# Designing a minibinder against a thioesterase domain

The target is a thioesterase domain-containing protein from Comamonadaceae.

Target sequence: MQGGTTVNDVAIPEGFRLHVHKGASYFQTLGDLYVRERPDGLVVIGLYVSPQHCNRLGIPHGGMLATLADTALGMGLHLARRTRATMVTVNLSLDYLAAAKVGEWLEAHVTPRRLGRQLAFGDCVLRVGEREVLRATGIFSVVSRAAHVTESDG

Starting binder: MSERLRRQLEEVEEIIREVFEEEGLTRLEGYAVVFGKLLARQAVEDGKSPDDQAEDIIFFSQQFLGVSDEDLRELRRRLKELFYRYAQ

Backbone model:
């Protein structure tokens, strides 16, 4: 194929090009996330609040903050569980405590509360420095587990 | 943390960076390195087999980074090779 581009058998108007990024996850809609290891083996997830997150007043959309909290909880509870288990969000309760603003450094801090066989519970605080922007509680359901690669009972 | 484990995690980082660059996954490289090293450390501390050490990283990359199994083939191969070498 030269000149025009056809992708997935869909004709694309001349001059347009499909840009395909390998790897796809909803958290990428938040832009660049940064990760710092905690002494307890969990992580802190951070980002700079950007204009695309915000309304015209420079205040982040509540849904963006919810996405950050849900992402942080999913990854954090996975790390805390230490097994390969697919989990899905069952409940995410959010209290919006203060505004963050465009240009501020926002961090998500997760505290696992209970890691059961069927359900995992955690808290998340989004903060700018000492200002708590959002508090979340999350409940996740374990929907599948990968079998351990172990010697058979032999 | 032991010097041997530190070297092992450095090699994990090198493999992840090389494979993610080779596969065109550079935007995810930083995440994969941070979580990959954490997962490897946890798996070694928990006494998991070399296969499980690798699969923990592969599982995270699939579930949280959205990377296809095909694009993780080389990573899986190189990580298993590394973890078996350190299990001797």
């Amino acid at each position: 194929m030269q000149g025009g581009t056809t992708v997935n058998d869909v004709a694309i108007p001349e001059g347009f090009r499909l840009h395909v990024h390998k790897g796809a996850s909803y958290f990428q809609t938040l832009g660049d996330l940064y990760v710092r290891e905690r002494p307890d083996g969990l992580v802190v997830i951070g980002l700079y609040v950007s204009p695309q997150h915000c309304n015209r007043l420079g205040i982040p959309h509540g849904g963006m903050l919810a996405t950050l909290a849900d992402t942080a909880l999913g990854m954090g509870l996975h790390l805390a569980r230490r097994t390969r288990a697919t989990m899905v969000t069952v409940n995410l309760s959010l209290d919006y405590l203060a505004a963050a603003k465009v240009g501020e450094w926002l961090e998500a801090h997760v505290t696992p509360r209970r890691l059961g066989r069927q359900l995992a519970f955690g808290d998340c605080v989004l903060r700018v420095g000492e200002r708590e922007v959002l508090r979340a509680t999350g409940i996740f359901s374990v929907v599948s587990r990968a079998a351990h690669v172990t010697e058979s009972d032999g | 943390m032991s010097e041997r484990l530190r070297r092992q995690l450095e090699e994990v980082e090198e493999i992840i960076r090389e494979v993610f660059e080779e596969e065109g996954l550079t935007r995810l490289e930083g995440y994969a390195v941070v979580f990959g090293k954490l997962l490897a450390r946890q798996a070694v501390e928990d006494g998991k087999s070399p296969d499980d050490q690798a699969e923990d990283i592969i599982f995270f990359s699939q579930q949280f980074l959205g990377v296809s199994d095909e694009d993780l083939r080389e990573l899986r191969r190189r990580l298993k090779e590394l973890f078996y070498r350190y299990a001797q």

All structures and outcomes here are computational predictions, with no assay behind them.

## Helix 2 and its surroundings

Trial 1. What happens when the binder takes Leu25Phe/Gln42Glu in helix 2 and Gly66Met in a loop?

Prediction: Computed binding goes down sharply, and the model finds no reliable placement for the binder. Originally, Leu25 and Gln42 rest against the target's Lys22 and Arg82, while Gly66 forms a backbone hydrogen bond with its Ala24. Replacing a flexible glycine may strain that loop, but any of the changes could be responsible.

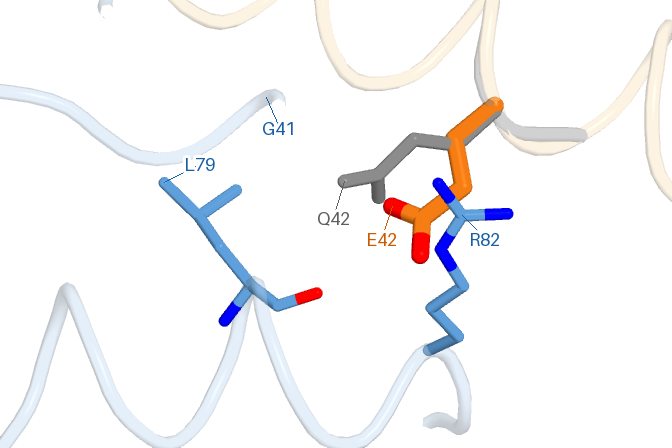
Gln42Glu, overlaid on the earlier pose near target Gly41, Leu79 and Arg82, with the old side chain gray, the new one orange and target residues blue. In every panel, a dashed line is a polar contact in that particular model; some don't hold up in repeat predictions, and the text doesn't count them.

Trial 2. How does the starting design respond to Arg27Phe/Glu55Pro, in helices 2 and 3?

Prediction: Computed binding goes far down, leaving no dependable pose. Arg27 only grazes the target's His21 and Asp32, whereas Glu55 lies against its Arg84. Proline lacks the backbone NH that a helix needs, making it a plausible but unconfirmed cause.

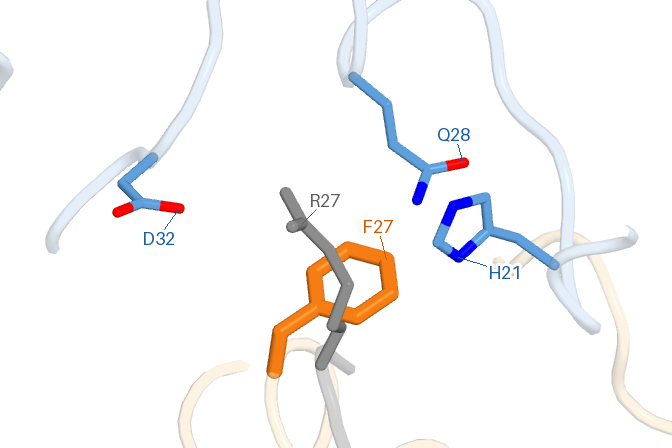
Arg27Phe, overlaid on the earlier pose near target His21, Gln28 and Asp32.

Trial 3. What does Tyr31Val/Arg41Asp do in helix 2?

Prediction: It sends computed binding steeply down, and the binder's position becomes uncertain. Tyr31 originally touches the target's Phe27 and Leu33, hydrogen bonding to the latter's backbone, and Arg41 forms a salt bridge with target Glu37. Valine may be too short, and aspartate would face a like charge.

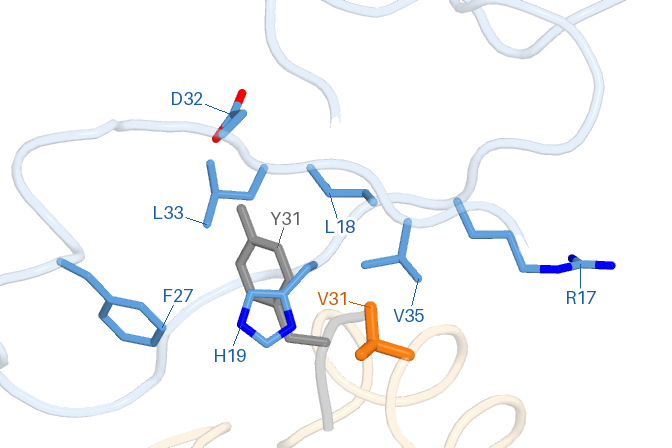
Tyr31Val among target residues including Phe27, Leu33 and Val35.

## The hydrophobic face of helices 2 and 3

Trial 4. What follows from Phe59Leu alone, in helix 3?

Prediction: Computed binding goes down heavily, with no trustworthy pose. Phe59 lies against the target's His78, Arg84 and Ala85. Leucine is also hydrophobic, so the loss suggests that the ring's size or flat shape matters.

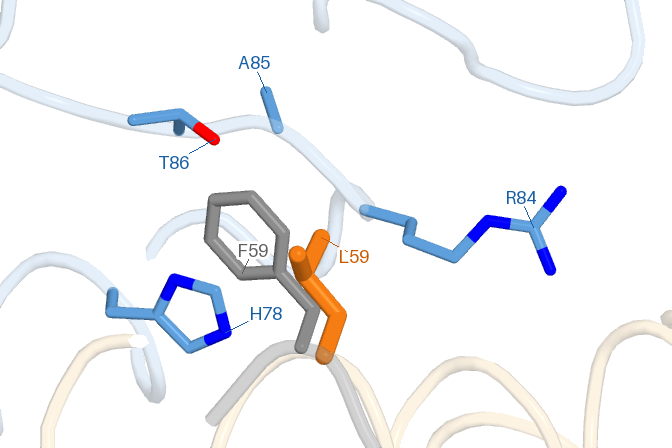
Phe59Leu beside target His78, Arg84, Ala85 and Thr86.

Trial 5. How does Phe35Glu/Phe64Tyr/Leu65Val fare across helices 2 and 3?

Prediction: Computed binding goes a long way down, and no clear complex emerges. In the starting design, Phe35 covers the target's Val35, Val43, Met75 and Leu79, Phe64 meets its Gly74, Met75 and His78, and Leu65 touches its Phe27. Burying glutamate in a nonpolar patch is probably costly, although the other changes may contribute.

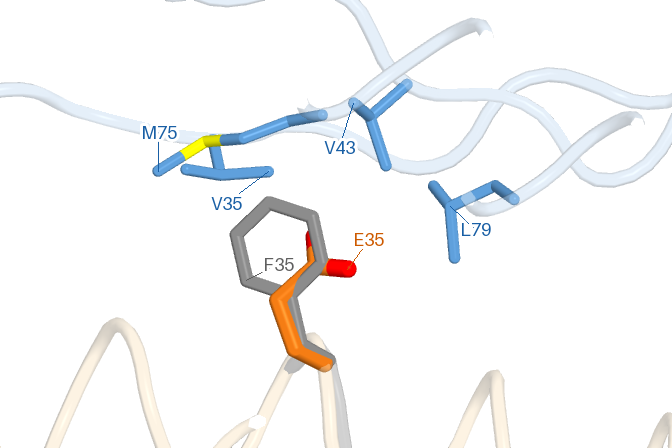
Phe35Glu, overlaid on the earlier pose near target Val35, Val43, Met75 and Leu79.

Trial 6. And Phe35Arg/Leu38Ile/Phe59Ile, on the same helices?

Prediction: Again computed binding goes sharply down without a settled pose. The changes put a charge at the same nonpolar patch, reshape the side chain touching target Glu37, and remove the ring at binder position 59. Trial 4 suggests that this last loss could be enough by itself.

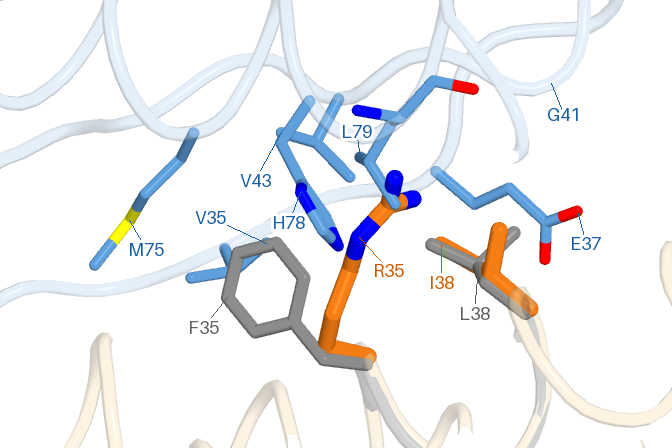
Phe35Arg and Leu38Ile, overlaid on the earlier pose near target Val35, Glu37, Val43, Met75 and Leu79.

Trial 7. What is the effect of Val34Phe in helix 2?

Prediction: Computed binding goes up, making this the best design so far. Valine reaches only the target's Val35, while phenylalanine also spreads over its Arg36, Glu37 and Val43. Elsewhere, binder Phe60 gains target His78, Leu28 leaves target Gly23, and Phe35 loses target Met75 and Leu79. Broader coverage of the target's strands seems to outweigh those losses.

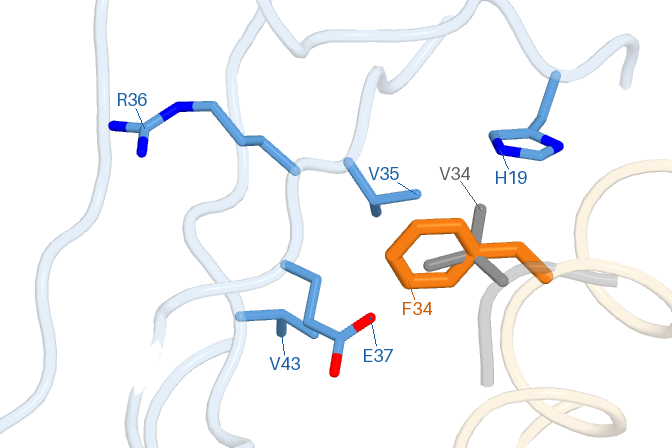
Val34Phe beside target Val35, Arg36, Glu37 and Val43.

Trial 8. With Phe34 carried forward, what does Phe64Ile do in helix 3?

Prediction: Computed binding goes down. Phenylalanine spans the target's Gly74, Met75 and His78, but isoleucine keeps only Met75. New contacts from binder Phe59 to target Thr86 and from Leu65 to target Phe27 apparently do not compensate.

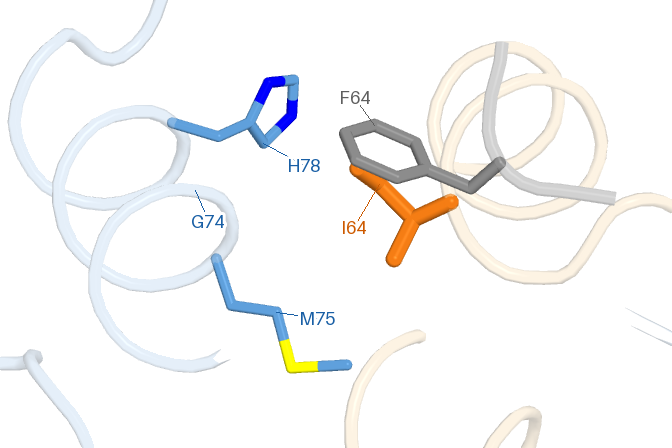
Phe64Ile beside target Gly74, Met75 and His78.

## The connecting loop and the flanks

Trial 9. How does the binder take Lys48Asp, in the loop between helices 2 and 3?

Prediction: The change drives computed binding far down and leaves the pose unresolved. Lys48 hydrogen bonds to the backbone of target Arg82. Aspartate is shorter and cannot donate that bond, which may explain why a negative charge does poorly even near the target's arginines.

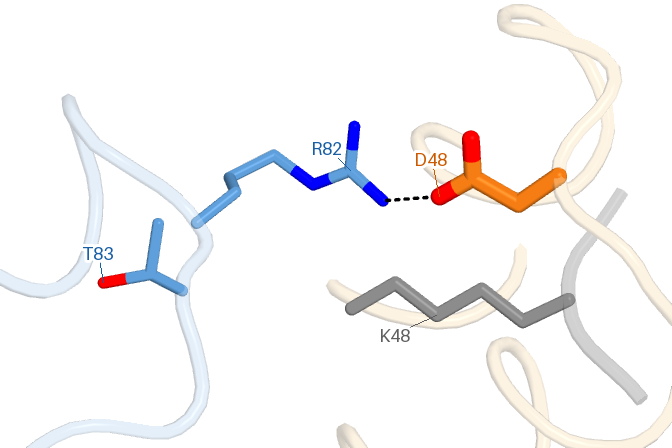
Lys48Asp beside target Arg82 and Thr83.

Trial 10. What comes of Gln42Phe in helix 2 together with Gln63Ile/Leu65Phe in helix 3?

Prediction: Computed binding goes up, and all three changes join Phe34 in the best design so far. Phe42 trades glutamine's hydrogen bond to the backbone of target Gly41 for close contact with that residue, while staying against target Arg82. Position 63 still just brushes target Thr86, and Phe65 skims target Gly23, Ala24, Ser25 and Phe27, where leucine grazed Ser25. Binder Leu38 and Phe59 also gain target Leu79 and Thr86, respectively. Added nonpolar surface may help, but the credit cannot be divided.

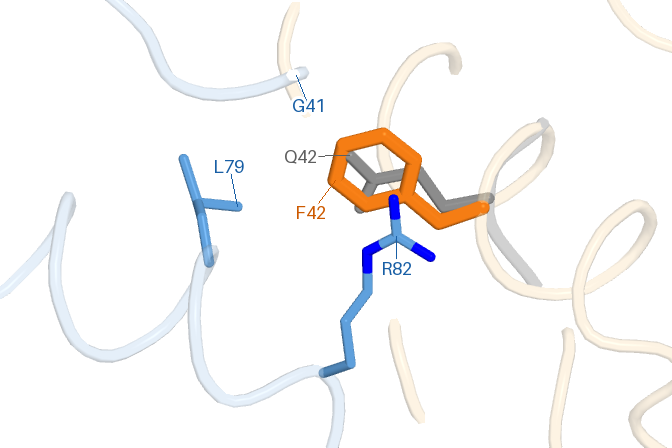
Gln42Phe beside target Gly41, Leu79 and Arg82.

Trial 11. What about Glu23Arg/Tyr31Leu, in helices 1 and 2?

Prediction: Together they push computed binding up, and both are kept. Arg23 retains a backbone hydrogen bond to target Lys22 but loses glutamate's salt bridge. Leu31 gives up tyrosine's hydrogen bond, stays against target Phe27 and Leu33, and adds target Val35, while binder Phe59 loses target Thr86. Leucine may fit this nonpolar patch better; the contacts suggest no benefit from arginine.

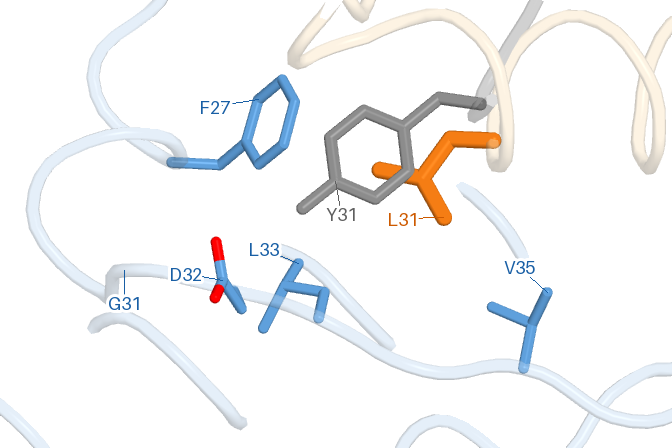
Tyr31Leu among target residues including Phe27, Leu33 and Val35.

## The end of helix 3 and the length of helix 2

Trial 12. How does this updated design respond to Phe64Leu?

Prediction: Computed binding goes down steeply. The binder shifts, and Leu64 keeps target Met75 but loses Gly74 and His78, its backbone hydrogen bond moving from target Ser25 to His19. Binder Leu28 and Leu31 move onto target Leu18 through Val20, Leu31 leaves target Phe27 and Val35, and Arg27 loses a salt bridge it had formed with target Asp32. As with isoleucine, the smaller side chain seems unable to replace the ring.

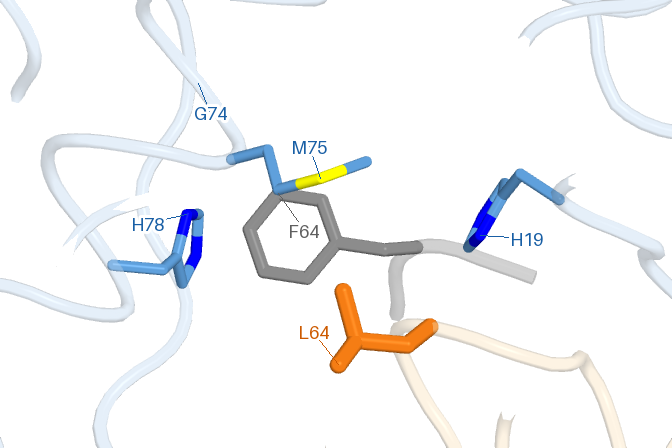
Phe64Leu with target His19, Gly74, Met75 and His78.

Trial 13. What results from Leu38Gly/Phe65Lys?

Prediction: There is a large step down in computed binding, with no convincing pose. In the best design so far, Leu38 touches target Glu37 and Leu79, and Phe65 now rests on target Phe27. Glycine removes a side chain and tends to destabilize helices, while lysine puts a charge in place of a ring. Either could account for the loss.

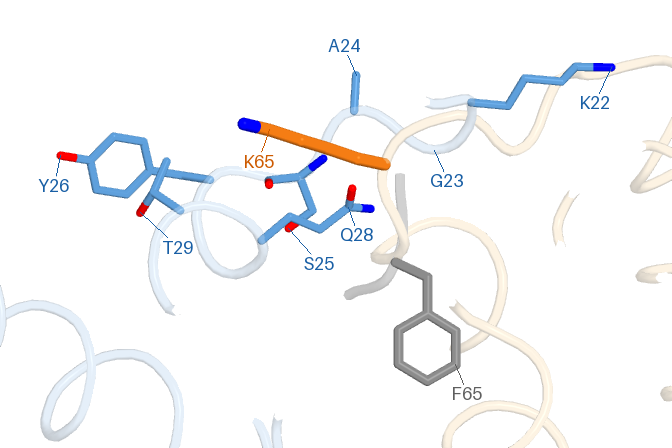
Phe65Lys, overlaid on the earlier pose near target residues including Lys22, Gly23, Ala24 and Ser25.

Trial 14. How does Leu25Ile/Phe34Tyr/Asp56Glu compare?

Prediction: Computed binding goes markedly down. Ile25 loses steady contact with target Lys22. Tyr34 hydrogen bonds to the backbone of target Glu37 but, of phenylalanine's nonpolar contacts, keeps only Val35, which binder Leu31 no longer reaches. Glu56 preserves the salt bridge to target Arg84 and leans against it, and Phe59 regains target Thr86. The lost packing is the likelier cause, though no change is tested alone.

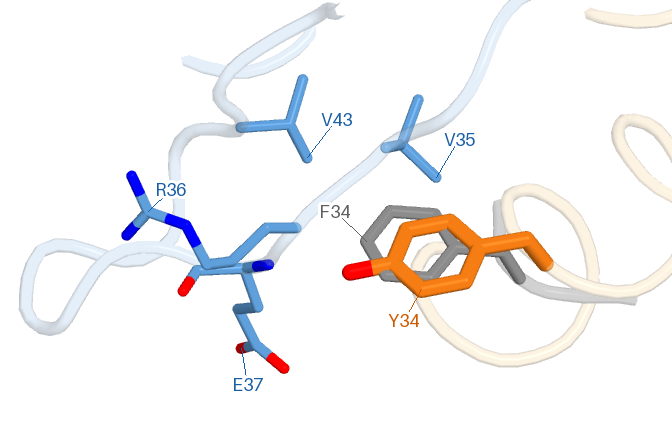
Phe34Tyr beside target Val35, Arg36, Glu37 and Val43.

Trial 15. What if Phe42Gln/Phe65Leu restores two starting residues?

Prediction: Computed binding goes far down. Gln42 recovers its hydrogen bond to target Gly41 and still touches Arg82, while Leu65 leaves target Phe27 and forms a backbone hydrogen bond with Lys22. The binder shifts, bringing Leu31 to target His19 and separating Arg27 from target Asp32 and Leu38 from target Leu79. Since Ile63 remains, at least one of the rings appears important.

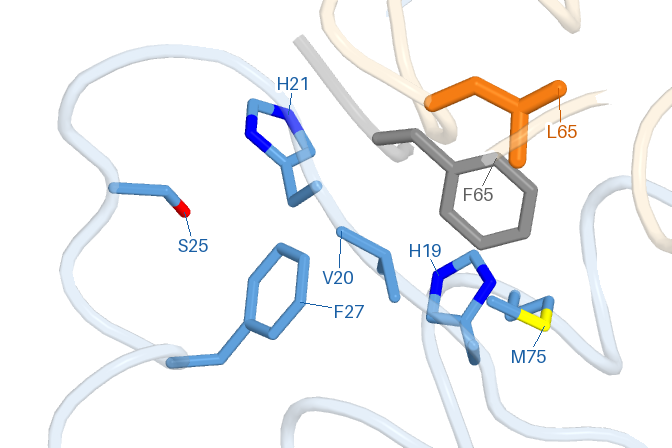
Phe65Leu among target residues including His21, Ser25, Phe27 and Met75.

Trial 16. What happens with Asp46Glu/Lys48Arg, where helix 2 meets the loop?

Prediction: Although both charges are conserved, computed binding goes down. Glu46 keeps the salt bridge to target Arg82. Arg48, however, loses lysine's hydrogen bond and sits near the like charge of target Arg84, with which binder Asp52 loses its backbone hydrogen bond. Alongside trial 9, this suggests that lysine's geometry matters as well as its charge.

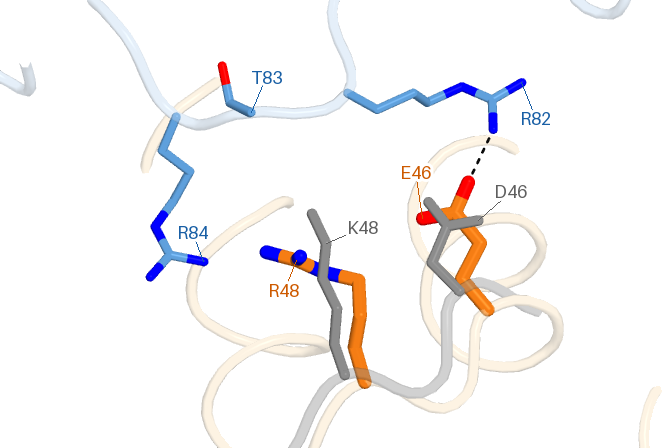
Lys48Arg and Asp46Glu beside target Arg82, Thr83 and Arg84.

Trial 17. How does Leu31Tyr/Phe42Arg fare in helix 2?

Prediction: This pair takes computed binding down. The pose shifts, and Tyr31 exchanges target Val35 for His19 and His21, keeping Phe27 and regaining its hydrogen bond to Leu33. Arg42 hydrogen bonds to the backbones of target Gly41 and Leu79 but crowds the positive Arg82. Binder Asp51 gains target Val149, while Arg27 loses target Asp32 and Leu38 loses target Leu79. Repulsion and displacement may outweigh the added bonds.

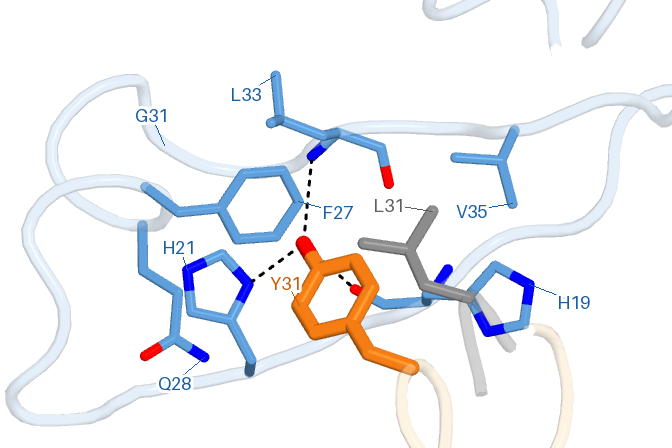
Leu31Tyr among target residues including His19, His21, Phe27, Leu33 and Val35.

## What this target wants from a binder

The best design overall comes from trial 11 and carries Glu23Arg/Tyr31Leu/Val34Phe/Gln42Phe/Gln63Ile/Leu65Phe. Its computed binding is far above that of the start, and its interface is predicted with confidence.

Final binder: MSERLRRQLEEVEEIIREVFEERGLTRLEGLAVFFGKLLARFAVEDGKSPDDQAEDIIFFSQIFFGVSDEDLRELRRRLKELFYRYAQ

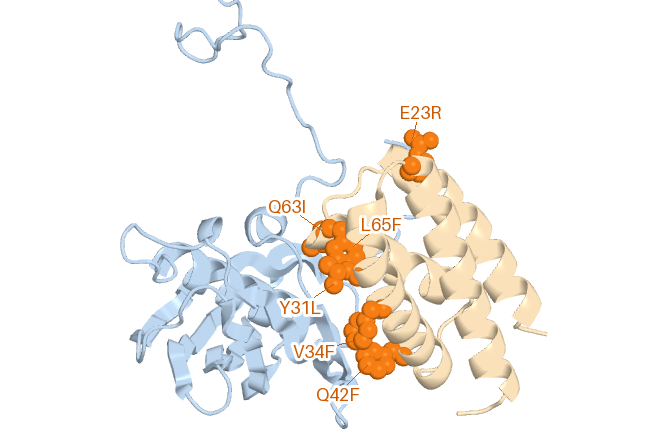
The whole final complex, with the target pale blue, the binder pale orange and side chains that differ from the start as orange spheres.

The predictions favor a broad aromatic face. Single changes support phenylalanine at binder position 34, over the target's strands, and at 59 and 64, around target His78. Combined changes point less directly to leucine at 31 and 38 and phenylalanine at 35, 42 and 65.

Around that face, the predictions favor binder Lys48 at the backbone of target Arg82. The modelled interface also pairs binder Asp46 with target Arg82, Asp52 and Asp56 with Arg84, Asp71 with Lys22, Arg27 with Asp32, and Arg41 with Glu37, though none of these salt bridges is tested alone.

The predictions argue against smaller aliphatic side chains at 59 or 64 and aspartate at 48. More tentatively, they discourage charges on the hydrophobic face, proline or glycine within the helices, and trading nonpolar coverage for an extra hydrogen bond.